User: The target is an ACT domain-containing protein from Massilia.

Target sequence: MNDSHLPLSFSVPKTATLDTLEAVLAIARRGGLQLAALELDSCASKDTIFLNLRAADPDLLDLFMARLHNVIGIADICPMQQKVSRMHVA

Starting minibinder sequence: SEEEEIDRILEILYRGLKEGASLEEIQRELERFYRRIRRGSRDERRLRRRIKRLLIKRARKLIRKINSPKKHLIEVQIRAAIRFVLN

Model: All structures and binding outcomes here come from computational prediction, not measurement.

User: What does Glu24→Tyr do? In the binder's second helix, Glu24 touches target Ala36 and forms a salt bridge with target Arg54.

Model: The candidate ranks worse than the starting sequence and has no reliable docked pose. The likely cost is the salt bridge, which neutral tyrosine cannot form.

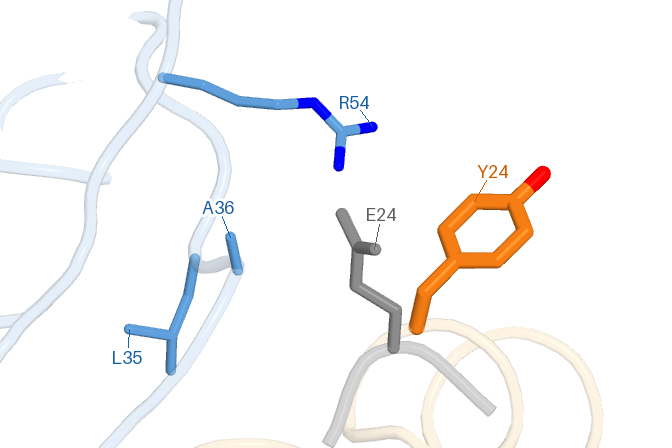
Glu24→Tyr near target Leu35, Ala36 and Arg54, with the old side chain gray, the new one orange and target residues blue. Here and below, any dashes link polar atoms that lie close in one sampled model; the text follows the consensus of the predictions, so the two can differ.

User: And Arg79→Glu with Ala80→Asp, in the fourth helix? Arg79 pairs with target Glu22, while Ala80 grazes target Leu25, Leu35 and Leu38.

Model: The predicted effect is strongly negative, and the placement becomes uncertain. Glu79 could repel the target's glutamate, and Asp80 would bury charge among leucines; either might be responsible.

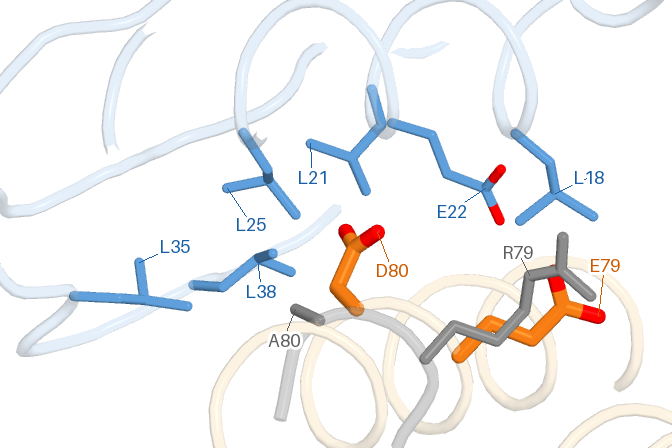
Arg79→Glu and Ala80→Asp overlaid on the parent's pose, near target Glu22, Leu25, Leu35 and Leu38.

User: What about Glu75→Arg with Asn87→Tyr? Glu75 brushes target Leu18, and Asn87, at the binder's tail, rests against target Arg29.

Model: This is a much better predicted binder and becomes the parent sequence. Both positions keep their partners. Tyrosine may offer the target's arginine a broader surface, and Arg75 may suit the region around acidic target Glu22, but neither edit can be credited alone.

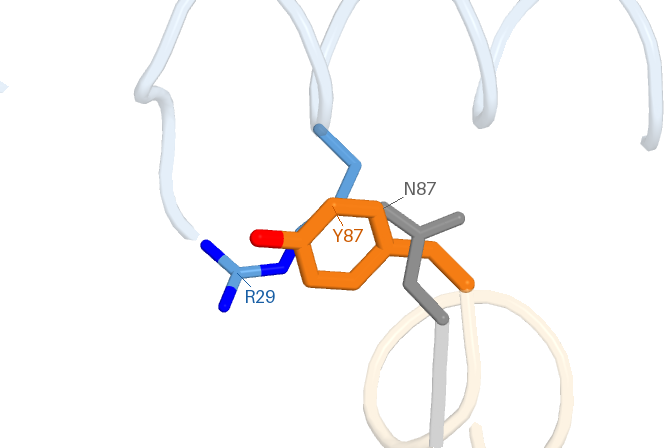
Asn87→Tyr beside target Arg29.

User: How does Ala80→Ser fare on its own, where alanine lightly touches three target leucines?

Model: It ranks far worse than the parent sequence, with no dependable pose. The added hydroxyl is small, but it probably lacks a hydrogen-bond partner in this greasy patch.

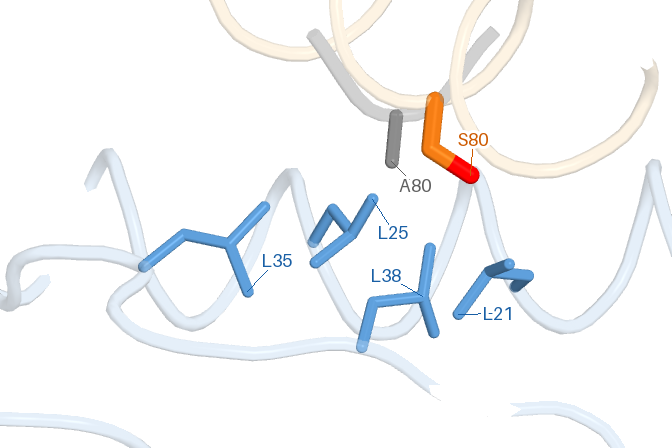
Ala80→Ser among target Leu21, Leu25, Leu35 and Leu38.

User: Consider Gln27→Glu with Phe84→Met. Gln27 hydrogen-bonds to the backbone of target Leu35. Phe84 contacts target Leu25, Ala28, Arg29, Leu33, Gln34 and Leu35, and its backbone hydrogen-bonds to Arg29.

Model: The pair is expected to reduce affinity sharply, and no clear docking emerges. Glutamate lacks glutamine's hydrogen-bond donor, and flexible methionine may fill the pocket less well than a ring.

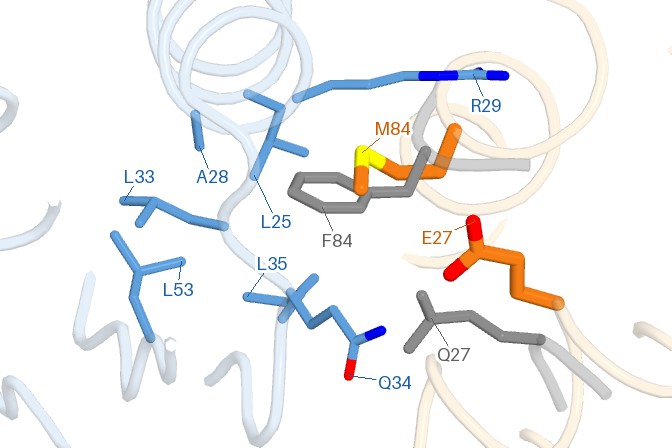
Gln27→Glu and Phe84→Met near target Leu25, Arg29, Leu33 and Leu35.

User: What if Arg79→His accompanies Phe84→Asp? Arg79 touches target Leu18 and pairs with target Glu22, while Phe84 occupies that pocket.

Model: The result is a much poorer predicted binder without a trustworthy pose. Histidine is shorter and mostly neutral, and aspartate brings charge into largely nonpolar surroundings, so both could contribute.

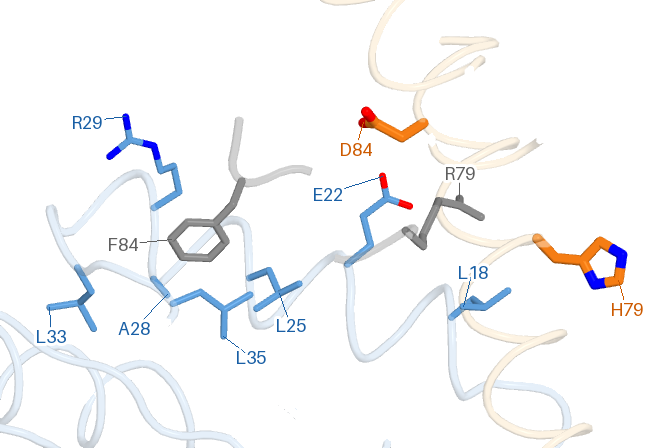
Arg79→His and Phe84→Asp superimposed on the parent's pose, near target Leu18, Glu22, Leu25 and Arg29.

User: What happens with Glu24→Gln, at the salt bridge to target Arg54?

Model: The predicted effect is strongly negative, leaving the docking unresolved. Glutamine keeps nearly the same shape, so the negative charge appears to be what matters, consistent with the tyrosine result.

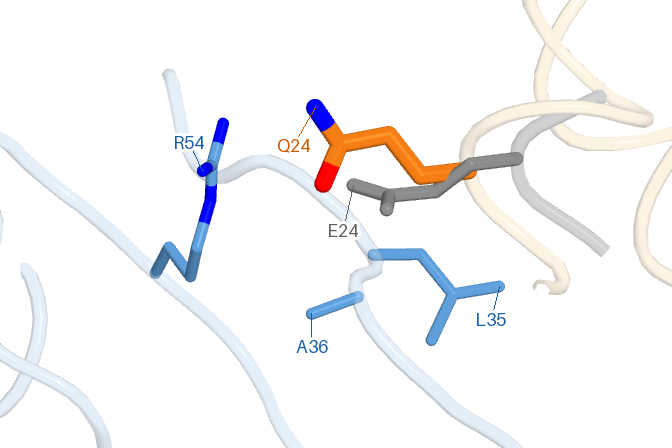
Glu24→Gln near target Leu35, Ala36 and Arg54.

User: And Phe84→Ile with Tyr87→Phe? Phe84 lies between target Leu25 and Leu35, and Tyr87 leans on target Arg29.

Model: This candidate ranks far worse and cannot be placed with confidence. Branched isoleucine may fit the pocket poorly, though the loss of tyrosine's hydroxyl could also count.

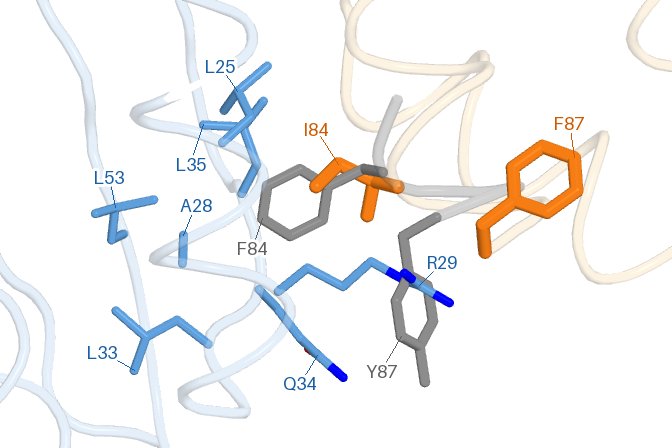
Phe84→Ile and Tyr87→Phe near target Leu25, Ala28, Arg29 and Leu35.

User: How about Ala80→Met with Tyr87→Ala, changing the light contact with the target's leucines and the ring against its Arg29?

Model: It is a poorer predicted binder. Met80 reaches target Leu21, Glu22, Leu25 and Leu38, and Ala87 still touches Arg29. Binder Val76 trades target Leu38 for Leu18, and binder His72 loses its hydrogen bond to target Asp47. Methionine may crowd the helix, or the missing ring may be the cost.

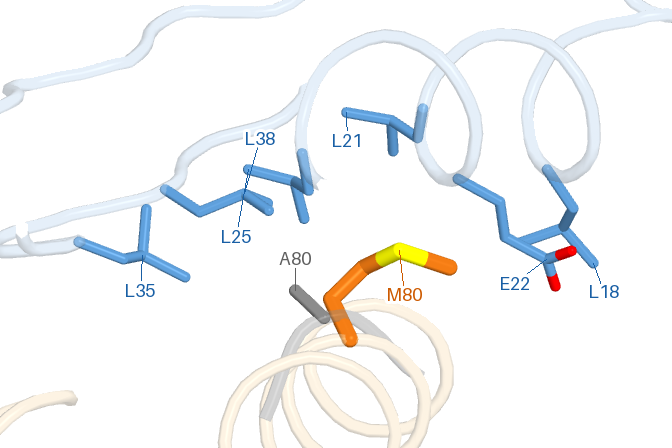
Ala80→Met among target Leu21, Glu22, Leu25 and Leu38.

User: What does Arg83→Phe do? Arg83, in the fourth helix, lies against target Glu22.

Model: It is expected to enhance affinity greatly, and this candidate becomes the parent sequence. Phe83 still rests on Glu22, binder Lys52 gains a salt bridge to that glutamate, and binder Tyr87 now reaches target Arg30. A nonpolar side chain probably packs better on this target helix while leaving Glu22's charge available to lysine.

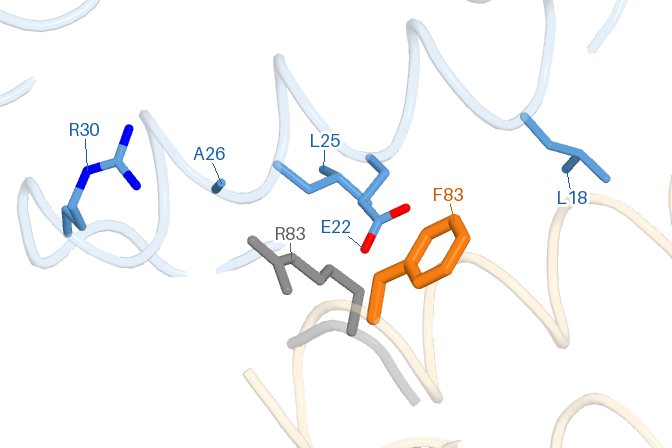
Arg83→Phe near target Glu22, Leu25, Ala26 and Arg30.

User: What if that ring on target Glu22 gives way to leucine, Phe83→Leu?

Model: The candidate ranks about the same, so Phe83 stays. Leucine touches target Glu22 and Leu25, suggesting that this position needs nonpolar bulk more than aromaticity.

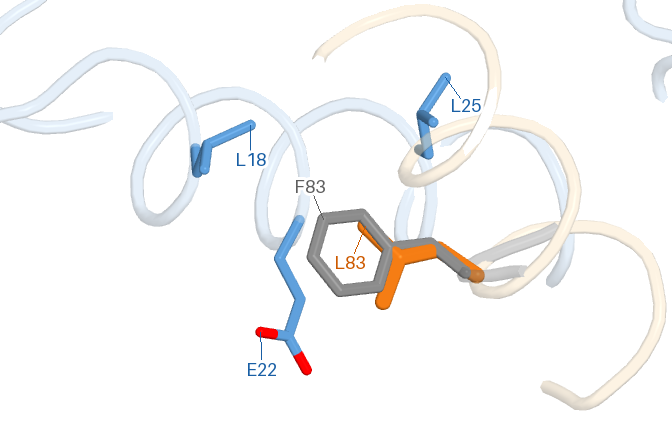
Phe83→Leu near target Leu18, Glu22 and Leu25.

User: And Phe84→Pro, in the pocket running from target Leu25 to Leu35?

Model: The predicted effect is strongly negative. Proline only grazes target Arg29. Binder Arg79 regains its salt bridge to target Glu22 and Phe83 spreads onto target Leu25 and Ala26, but binder Gln27, Lys52 and Tyr87 lose their polar links. The emptied pocket is a likely cause, and proline may also distort the helix.

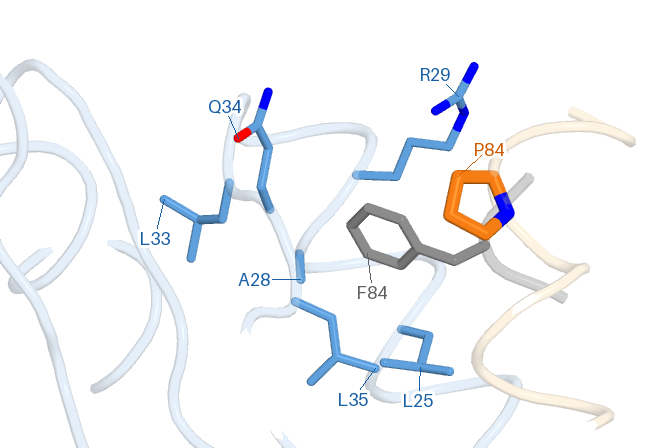
Phe84→Pro near target Leu25, Ala28, Arg29 and Leu35.

User: How does Gln27→Met compare, given glutamine's hydrogen bond to the backbone of target Leu35?

Model: Predicted affinity is essentially unchanged, and the parent sequence stays. Methionine nestles against Leu35, while binder Phe84 loses touch with target Ala28. Nonpolar contact seems able to replace this hydrogen bond.

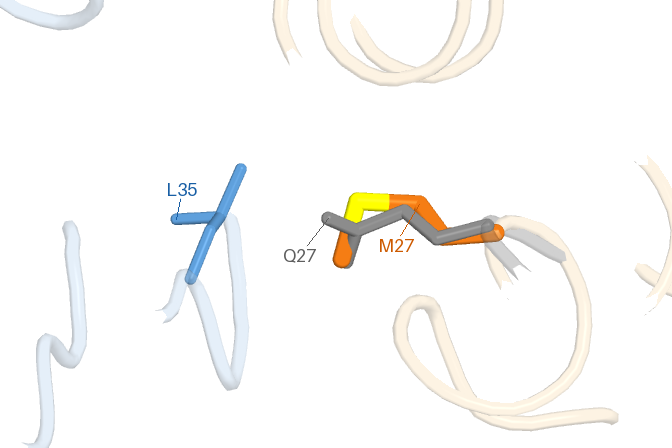
Gln27→Met beside target Leu35.

User: What about Val76→Leu with Ala80→Ile? Val76 sits against target Leu38, and Ala80 skims target Leu21, Leu25, Leu35 and Leu38.

Model: Together they make a much poorer predicted binder with no credible pose. Both add bulk on the same helix face, which may hold it away from the target.

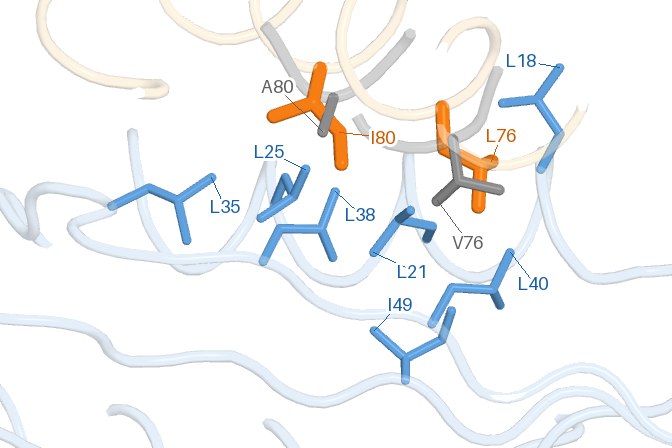
Val76→Leu and Ala80→Ile near target Leu21, Leu25, Leu35 and Leu38.

User: Consider Glu24→Leu with Ala80→His, at the salt bridge to target Arg54 and the target's leucine patch.

Model: They are expected to reduce affinity substantially, and the binding arrangement is uncertain. Leucine cannot pair with arginine, and histidine is large and polar for alanine's site; their shares cannot be separated.

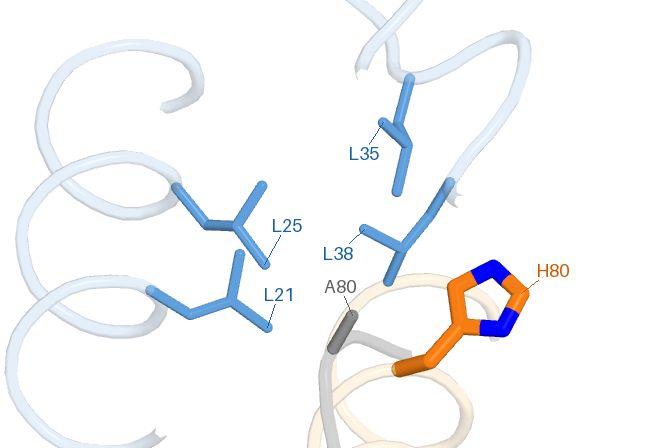
Ala80→His among target Leu21, Leu25, Leu35 and Leu38.

User: What does Leu73→Tyr do? Leu73, in the fourth helix, contacts Glu39 and Leu40 on a target strand.

Model: It ranks worse. Tyrosine keeps Leu40 but loses Glu39, and binder Tyr87 loses its hydrogen bond to target Arg30. The ring may fit this strand less snugly than leucine.

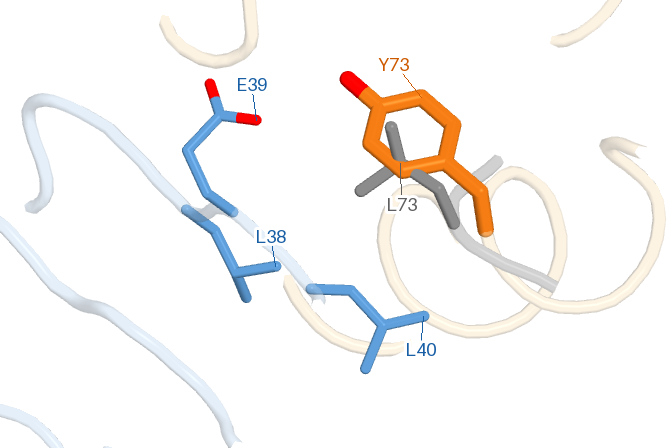
Leu73→Tyr near target Leu38, Glu39 and Leu40.

User: And Leu73→His with Gln77→Arg? Leu73 lies on that strand, where Gln77 hydrogen-bonds to the backbone of target Leu38.

Model: The predicted effect is strongly negative, with no convincing docked structure. Histidine offers less nonpolar surface, and arginine may be too long to preserve the backbone bond.

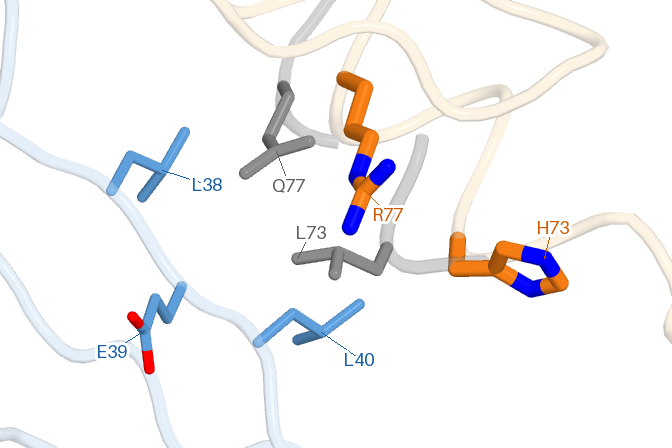
Leu73→His and Gln77→Arg near target Leu38, Glu39 and Leu40.

User: How do Leu23→Lys and Glu24→Leu fare? Leu23 covers target Leu35, Ala37 and Leu38, next to Glu24's salt bridge.

Model: The candidate ranks far worse. Lys23 finds no lasting contact, Leu24 just brushes target Leu35 and Arg54, and binder Gln27 loses its hydrogen bond. The second helix probably loses its grip on the target's strand.

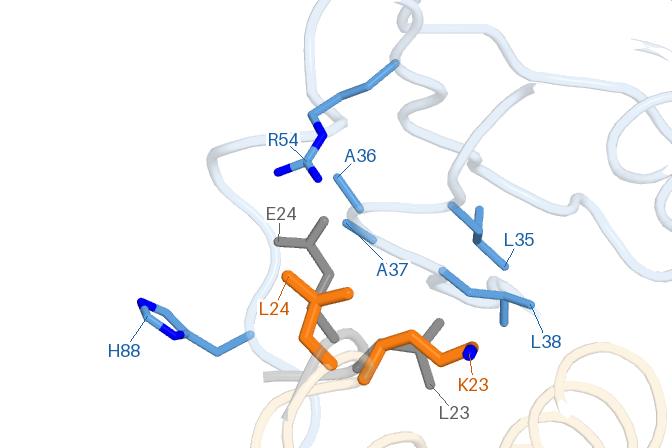
Leu23→Lys and Glu24→Leu near target Leu35, Ala37, Leu38 and Arg54.

User: What about Leu23→Lys with Phe84→Leu, changing the contacts with that strand and the pocket beside target Leu25?

Model: This is a much poorer predicted binder, and its pose shifts. Lys23 pairs with target Glu39, and Leu84 moves onto target Leu35 and Ala37. Binder Glu24 and Gln27 lose their polar links, and binder Lys52 approaches like-charged target Arg29. The new salt bridge apparently cannot compensate for the disrupted packing.

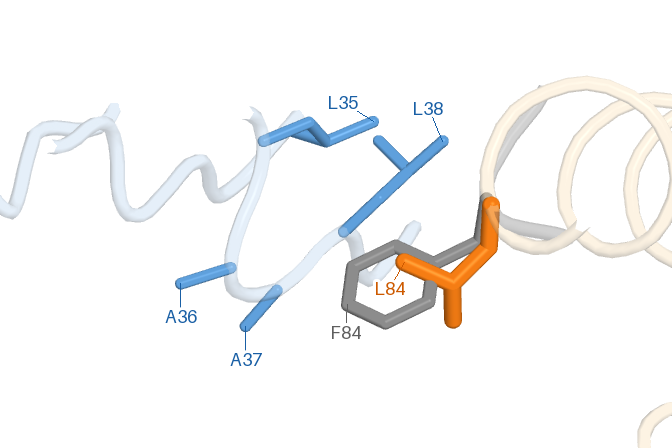
Phe84→Leu near target Leu35, Ala36, Ala37 and Leu38, with the old binder laid onto the new pose.

User: Which sequence is best overall, and what does this target want?

Model: The best carries Glu75→Arg, Arg83→Phe and Asn87→Tyr. It ranks far better than the start and has a confidently predicted interface.

Final sequence: SEEEEIDRILEILYRGLKEGASLEEIQRELERFYRRIRRGSRDERRLRRRIKRLLIKRARKLIRKINSPKKHLIRVQIRAAIFFVLY

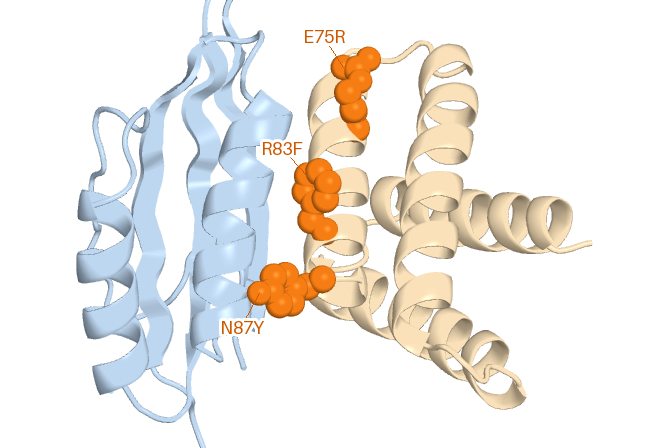
The final complex, with the target pale blue, the binder pale orange and side chains differing from the start as orange spheres.

The predictions favor a nonpolar center: binder Phe84 in the pocket between target Leu25 and Leu35, small Ala80 facing the target's leucines, and binder Leu23, Leu73 and Val76 along the target's strands. Binder position 83 suits phenylalanine or leucine, and position 27 accepts glutamine or methionine.

Around that center, they favor an acid at binder position 24 for target Arg54. The best design also pairs binder Lys52 with target Glu22, Gln77 with the target's Leu38 backbone, His72 with target Asp47, and Tyr87 with target Arg29 and Arg30, although these links are not individually tested. The favored designs avoid neutralizing Glu24, adding polarity or bulk at position 80, putting a ring at 73, or replacing Leu23 or Phe84, though the evidence on Leu23 and on bulk at 80 comes only from paired edits.